# Mutating an antibody Fv against a DUF503 protein

The surface covered by this antibody combined β-strands with neighbouring loops, mixing exposed aliphatic and aromatic side chains with acidic ones. The target was a DUF503 domain-containing protein from Chloroflexota.

Target sequence: MVVSVCKIEILLYSRSLKEKRRVIKSLLAQIRSRKNVSAAEVGLQDKFDFSIVGLSSVSDNRKVSESIIDQTIRVIENSKFEFEIIKIEREVALGI

Starting Fv: VH: DVQLKQSGPGLVQPSQSLSITCTVSGFSVSKQVVHWVRQSPGKGLEWLGVILSYGSTNYNAAFISRLTISKDNSKSQVFFKMNSLQANDTGIYYCGRNADRAGIGYWGQGTSVTVSS VL: DIQMTQTTSSLSASLGDRVTISCRASQDVYRILNWYQQKPDGTVKLLIYYISNLASGVPSRFSGSGSGTDYSLTISNLEQEDIATYFCQQYQNGTFTFGGGTKLEIK

Modelled complex:
Amino acid sequence: MVVSVCKIEILLYSRSLKEKRRVIKSLLAQIRSRKNVSAAEVGLQDKFDFSIVGLSSVSDNRKVSESIIDQTIRVIENSKFEFEIIKIEREVALGI
Amino acid sequence: DVQLKQSGPGLVQPSQSLSITCTVSGFSVSKQVVHWVRQSPGKGLEWLGVILSYGSTNYNAAFISRLTISKDNSKSQVFFKMNSLQANDTGIYYCGRNADRAGIGYWGQGTSVTVSS
Amino acid sequence: DIQMTQTTSSLSASLGDRVTISCRASQDVYRILNWYQQKPDGTVKLLIYYISNLASGVPSRFSGSGSGTDYSLTISNLEQEDIATYFCQQYQNGTFTFGGGTKLEIK
């Protein structure tokens, strides 16, 4: 079993948690519409101007799980620009 | 190539309004954000606000009562209007597009504005 | 709001020198500490983003460093074209804040 994980830090131009929630909800919906990827906000929930979004993909094949994460990152990059990506961190968990 | 070209008056009388048009090329204002920044002798660089891809705006709190940023996607133009200018509003006003990472990656040439006393 | 202070408003240095420009924040900066170059003709460009990353097309003689409240921009081999004013900038709490600028001149 192979699990690819990704952590994406983003900057938002929102002025409130309500505005942030709208942007994050839209982003998560776009990610969750894809097969074999899980997503959630995993950090900075109390900040209105930043967020950390976590992604994971499980597969029996490392190339497949990494490809799903790559494609998801491209979807995020091509989405509407109410946020900017600050940092992307990735890992692959092997051996279960 | 990304370009931002600015137009607008250089001399403004006190209490009047400033209007600047930022005409862009090499990107779509429907997909990128545009910032406004000014430079004054007394305050250096000040961020004034941003218009987002969908047309929402965030303003610096010090300017929110007199500042309006808008755009026309079909004309590739962003509009800056600030009311009730005073002498301390004299400076150079810039529009700028976001970088692919946080920051203002592409800057217009600047519009020099003098508020005569 | 976070205040950004560049205590040195003007620097003079010779061609080939190593120059360091300082920027101090009133509280810790989160992720976003950028540097901009403004040429004498008013042209502005982004030099450094996220503390230490070179923006596209910026010569490798420029570098950024720092953490917490203390940050710096270094020019390792000063050239004539580096005559400019340099600004630090942070983003937090929905607001961009700039330092007061450091004007760099060649002796």
């Amino acid at each position: 079993m192979v699990v690819s994980v990704c952590k994406i830090e983003i900057l938002l131009y929102s002025r409130s948690l309500k505005e942030k929630r709208r942007v994050i909800k839209s982003l998560l919906a776009q990610i969750r519409s894809r097969k074999n990827v899980s997503a959630a906000e995993v950090g900075l929930q109390d900040k209105f101007d930043f967020s950390i979004v976590g992604l994971s993909s499980v597969s029996d094949n490392r190339k497949v799980s990494e490809s799903i994460i790559d494609q998801t990152i491209r979807v995020i990059e091509n989405s509407k620009f109410e946020f900017e990506i600050i940092k992307i961190e990735r890992e692959v968990a092997l051996g279960i | 190539d990304v370009q931002l070209k600015q137009s607008g008056p250089g001399l403004v009388q006190p209490s009047q309004s400033l209007s600047i048009t930022c005409t862009v090329s090499g990107f779509s204002v429907s997909k990128q954000v545009v910032h406004w920044v000014r430079q004054s002798p007394g305050k250096g660089l000040e961020w004034l606000g941003v218009i987002l891809s969908y047309g929402s705006t965030n303003y610096n709190a010090a300017f929110i009562s007199r500042l309006t940023i808008s755009k026309d996607n079909s004309k590739s133009q962003v509009f800056f209007k600030m009311n009730s200018l005073q002498a301390n509003d004299t400076g150079i006003y810039y529009c700028g597009r976001n970088a692919d990472r946080a920051g203002i990656g592409y800057w217009g040439q600047g519009t020099s504005v003098t508020v005569s006393s | 709001d976070i205040q950004m202070t560049q205590t040195t408003s003007s620097l003079s240095a010779s061609l080939g020198d190593r120059v360091t420009i300082s920027c101090r924040a009133s509280q810790d900066v989160y992720r976003i500490l950028n540097w901009y170059q403004q040429k004498p003709d008013g042209t502005v460009k982004l030099l450094i983003y996220y503390i230490s990353n070179l923006a596209s097309g910026v010569p490798s003689r420029f570098s950024g460093s720092g953490s917490g409240t203390d940050y710096s921009l270094t020019i390792s081999n000063l050239e004539q074209e580096d005559i400019a004013t340099y600004f630090c900038q942070q983003y937090q709490n929905g607001t961009f804040t700039f330092g007061g600028g450091t004007k760099l001149e060649i002796k």

All structures, and all effects on binding, came from computation rather than experiment. Numbering runs sequentially along each chain, without an antibody numbering scheme. Antibody residues are marked heavy or light, and unmarked ones belong to the target.

Initially, heavy V33, H35, V50 and L52 and light F96 surrounded Y13, while heavy N98 hydrogen-bonded to E84. Light I32 and Y91 covered L11 and F50. Each mutant was made from the incumbent, the best design so far, and compared with it.

## Heavy L52S, N98I, R101K and light Y30H

Predicted affinity was far lower, and the starting design remained the incumbent. No reliable pose emerged, so only the old contacts offered clues. Heavy L52 had lain against Y13, heavy N98 had bonded to E84, and light Y30 had touched E9, L44 and F50, whereas heavy R101 had only grazed the target. Disturbing several anchors at once may have been too much.

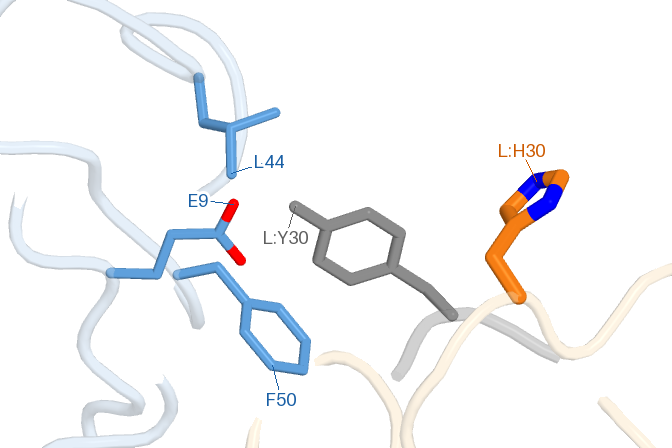
Light Y30H is overlaid on the earlier pose near E9, L44 and F50, with the old side chain gray, the new one orange and target residues blue. Here and below, any dashes link polar atoms that lie close in one sampled model; the text follows the consensus of the predictions, so the two can differ.

## Heavy V29Y and K31M

This CDR-H1 pair left predicted affinity about the same and was not kept. Heavy K31 had rested on F81, but neither new side chain made a steady contact. Light-chain gains at E9 and F50 may have offset heavy-chain losses at Y13, E82 and E84.

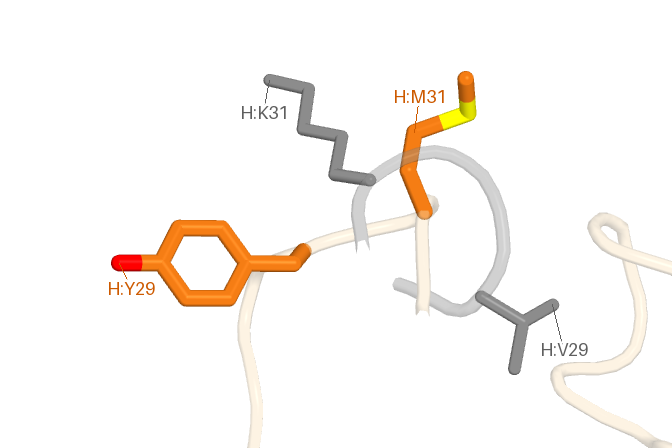
Heavy K31M and V29Y are shown with the old binder overlaid on the new pose and no target residue close enough to draw.

## Heavy S53F and N98K

The mutant ranked level with the incumbent, which stayed. In CDR-H2, heavy F53 lay against E82 and bonded to it through its backbone, where serine had hardly reached. In CDR-H3, heavy K98 lost asparagine's hydrogen bond to E84 and formed no salt bridge. An opposite charge helps only if it is well placed.

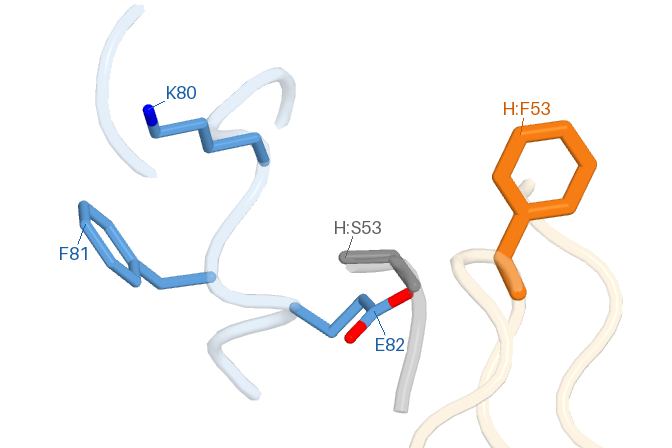
Heavy S53F is shown beside K80, F81 and E82.

## Heavy H35W and light N93R

These mutations were computed to be strongly unfavorable and were discarded. Heavy H35 had contacted Y13, and the backbone of light N93 in CDR-L3 had bonded to D49. Either larger side chain might have crowded the interface, but without a trustworthy pose the cause remained uncertain.

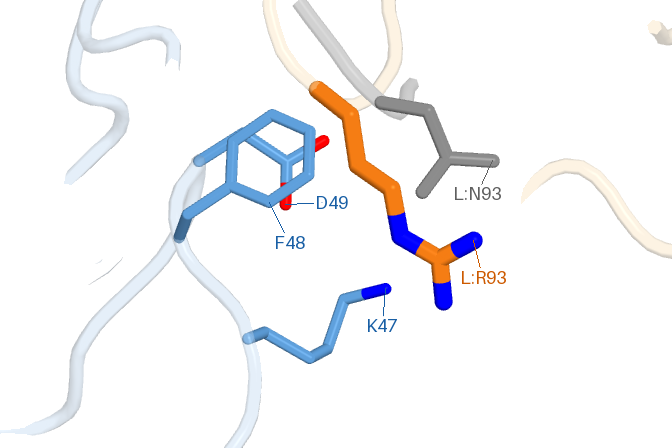
Light N93R is overlaid on the earlier pose near K47, F48 and D49.

## Heavy H35K, Y54R and light G94N

Predicted affinity increased, and this mutant became the incumbent. Heavy K35 exchanged histidine's contact with Y13 for a salt bridge to E84. Heavy R54 touched E82, as tyrosine had, and added a hydrogen bond to the K80 backbone. Light N94 lost glycine's backbone bond to D49. Positive charge plausibly suited this acidic stretch, although no mutation was tested alone.

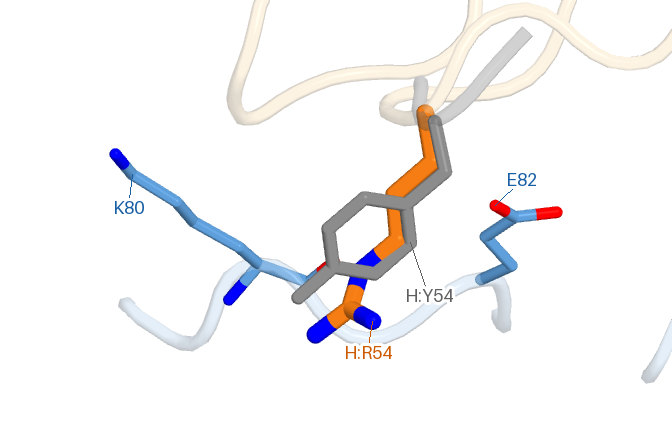
Heavy Y54R is shown with K80 and E82.

## Heavy R101I, A102Y and light Y30G, Y91Q

This mutant was predicted to bind more weakly and was dropped. In CDR-H3, heavy I101 lost arginine's packing on I85 and I88. Heavy Y102 reached L11 and E84 but gave up alanine's backbone-to-backbone hydrogen bond with I85. Light G30 no longer covered L44, K47 and F50, and light Q91 kept only L11, releasing Y13 and F50. The lost nonpolar coverage probably contributed.

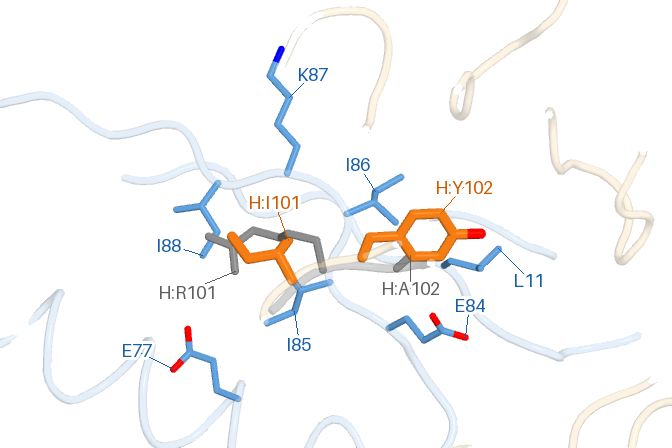
Heavy A102Y and R101I are shown near L11, E84, I85, I86 and I88.

## Heavy K35H, R54Y and light Y91F

Predicted affinity decreased, so the incumbent stood. The two heavy-chain reversions removed the salt bridge to E84 and the bond to the K80 backbone. Light F91 retained L11 and Y13 but lost F50. The result supported a role for the two basic residues, though the light-chain mutation confounded the comparison.

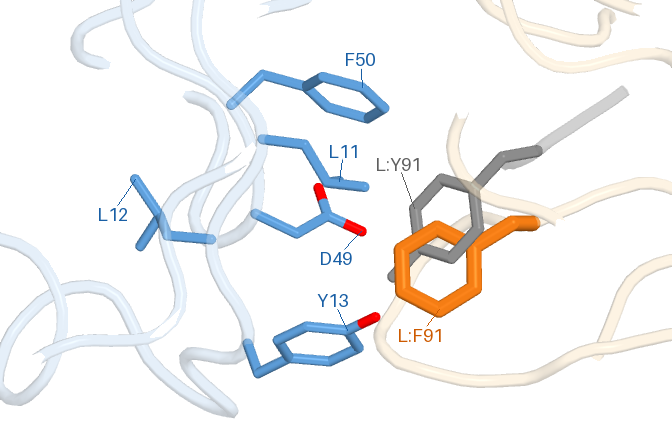
Light Y91F is shown among L11, Y13, D49 and F50.

## Heavy K31E, R101I and light Y30G

The combination ranked lower and was set aside. Heavy E31 hardly touched K80, against which lysine had rested, so the charge reversal yielded no salt bridge. Heavy I101 held I85 but not I88, and light G30 again left L44, K47 and F50 without its cover. All three mutations reduced contact, a likely reason for the decline.

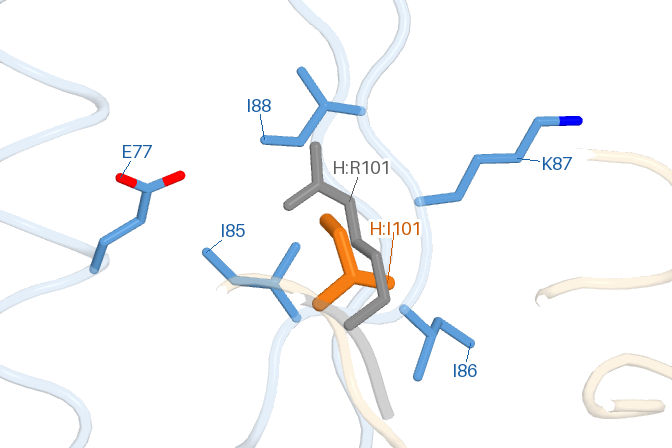
Heavy R101I is shown beside I85, I86 and I88.

## Heavy V29Y, K31M, N58R and light Y91I

Predicted to bind more tightly, this mutant took over as incumbent. Heavy N58 in CDR-H2 had only brushed Y13 and R15. Arginine lay against both, bonded to the Y13 backbone and formed a salt bridge with E19, despite the nearby positive charge of R15. Heavy Y29 touched N78, heavy M31 lost the K80 contact, and light I91 kept L11 while releasing Y13 and F50. Since the CDR-H1 pair had been neutral earlier, heavy R58 was a plausible but unproven source of the gain.

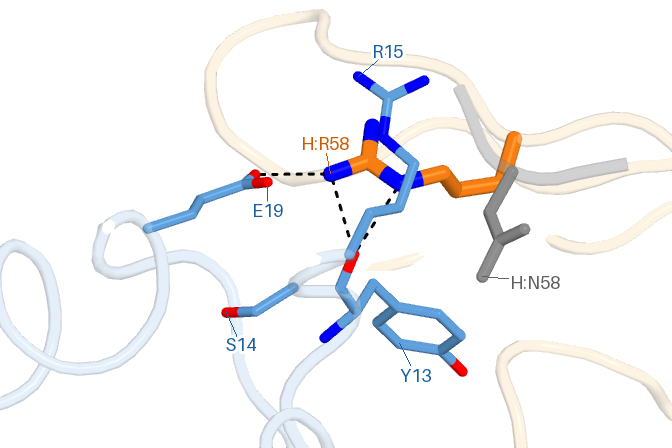
Heavy N58R is shown with Y13, S14, R15 and E19.

## Heavy A102T and light Y30Q, I91L, F96W

Predicted affinity hardly moved, and the incumbent was retained. Heavy T102 preserved the backbone bond with I85 and added a hydrogen bond to E84. Light L91 covered L11 as isoleucine had. Light Q30 gave up tyrosine's packing in CDR-L1, and light W96 drew away from Y13. Gains and losses may have cancelled.

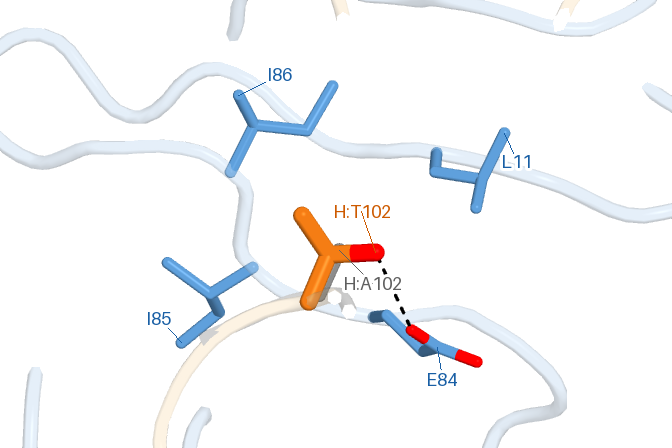
Heavy A102T is shown near L11, E84, I85 and I86.

## Heavy R54Q, A102F and light I32L

This set was computed to be unfavorable and was not adopted. Heavy Q54 touched E82 but lost the bond to the K80 backbone, and light L32 kept F50 and I86 but lost L11. Heavy F102, like tyrosine before it, gained L11 while losing the backbone bond with I85. A ring here seemed to keep the two main chains from pairing.

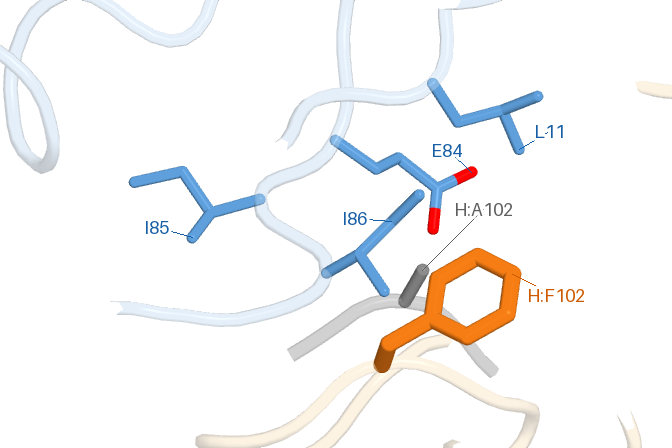
Heavy A102F is shown against L11, E84, I85 and I86.

## Heavy R54Y, R58N and light R31Y

Predicted affinity was lower, leaving the incumbent in place. Heavy Y54 and N58 still touched K80 and Y13, respectively, but lost the hydrogen bonds to their backbones, and the E19 salt bridge disappeared. Light Y31 kept L44 and F50 while replacing the E9 salt bridge with a hydrogen bond. Packing alone apparently did not replace the arginines' polar contacts.

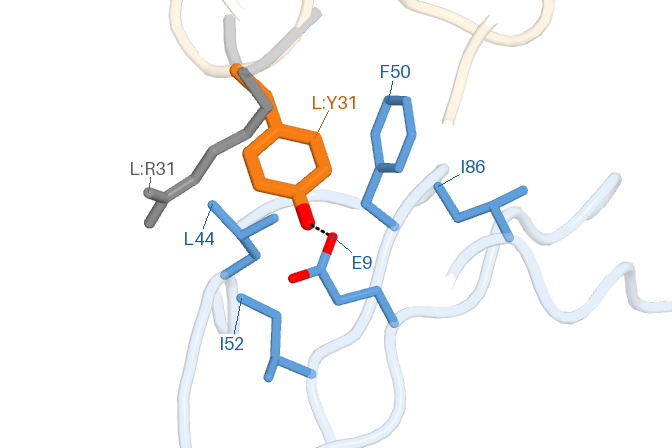
Light R31Y is shown near E9, L44 and F50, with the old binder overlaid on the new pose.

## Heavy V50A, N98Y, R101Y and light I91W

The mutant ranked about equal and was not carried forward. Heavy A50 no longer reached Y13, but light W91 did, while keeping L11. Heavy Y98 stayed on E84 and added a bond to the I85 backbone, and heavy Y101 kept I85 but lost I88. Contacts were mostly redistributed.

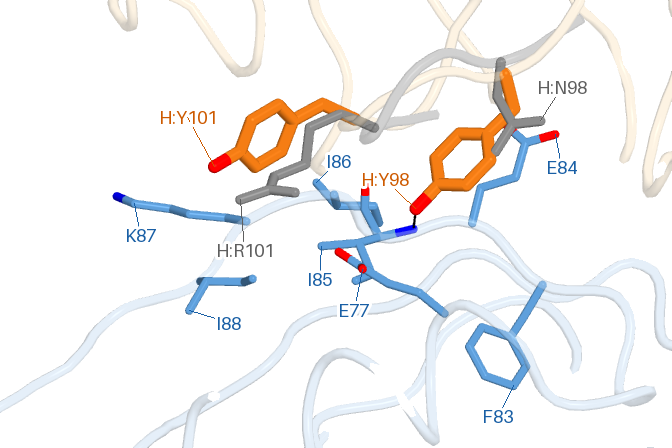
Heavy R101Y and N98Y are shown along E84, I85, I86 and I88.

## Heavy L52V, S53D and R58H

These CDR-H2 mutations made little difference to predicted affinity, and the incumbent held. Heavy V52 retained Y13 and E82, while heavy D53 traded a bond with the K80 backbone for one with F81. Heavy H58 bonded to R15 but lost Y13 and E19. Relief of charge repulsion at R15, together with a new salt bridge between heavy R54 and E82, may have compensated.

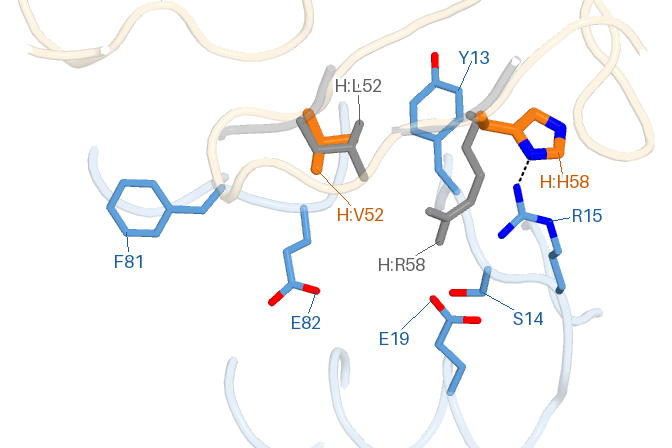
Heavy R58H and L52V are shown near Y13, R15, E19 and E82.

## Heavy S53N and light R31N

Predicted affinity was higher, and the mutant became the incumbent. Heavy N53 bonded to E82 through its backbone, replacing serine's bond to K80. Light N31 made no steady contact, giving up the E9 salt bridge and the packing on L44 and F50. Elsewhere, hydrogen bonds appeared from heavy R54 to E82, light Q92 to K47 and light N94 to D49, while heavy R58 lost E19. The binder may have settled differently, but the mutated residues' own contacts did not explain the gain.

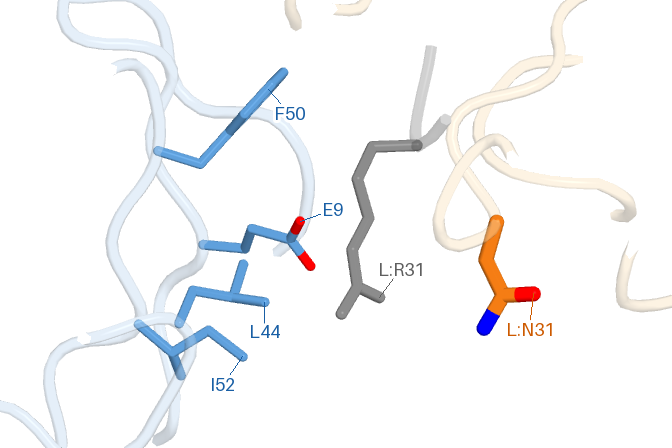
Light R31N is shown near E9, L44, F50 and I52.

## What the predictions favored on this target

That last mutant was the best overall and ranked far above the start, with a moderately confident predicted interface. It carried heavy V29Y, K31M, H35K, S53N, Y54R and N58R, and light R31N, Y91I and G94N.

Final Fv: VH: DVQLKQSGPGLVQPSQSLSITCTVSGFSYSMQVVKWVRQSPGKGLEWLGVILNRGSTRYNAAFISRLTISKDNSKSQVFFKMNSLQANDTGIYYCGRNADRAGIGYWGQGTSVTVSS VL: DIQMTQTTSSLSASLGDRVTISCRASQDVYNILNWYQQKPDGTVKLLIYYISNLASGVPSRFSGSGSGTDYSLTISNLEQEDIATYFCQQIQNNTFTFGGGTKLEIK

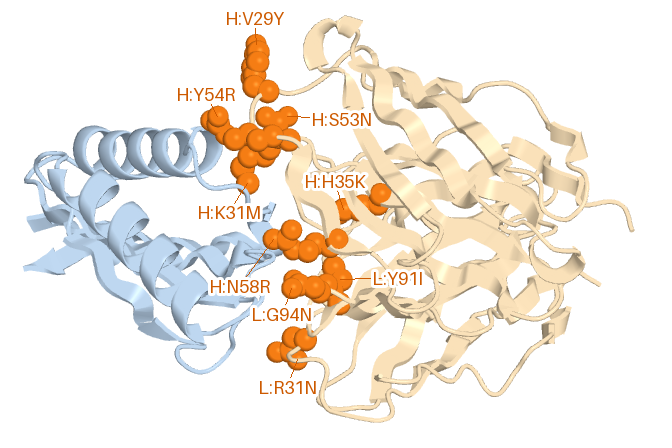
The final complex shows the target in pale blue, the binder in pale orange and the side chains that differ from the start as orange spheres.

Because mutations came in groups, preferences at single positions remained inferences. The predictions favored lysine at heavy 35 to pair with E84, and arginine at heavy 54 to reach K80 and E82. Arginine at heavy 58 suited the Y13 loop, though histidine was tolerated. Nonpolar heavy V33, V50 and L52 enclosed Y13, while light I32 covered F50 and I86, and light I91 covered L11. A small residue at heavy 102, alanine or threonine, preserved the backbone bond with I85. The salt bridges to E9 and E19 appeared dispensable.

The predictions argued against aromatic rings at heavy 102, glycine at light 30, isoleucine at heavy 101 and giving up heavy R54. Disrupting several anchors together, or combining heavy W35 with light R93, fared worst.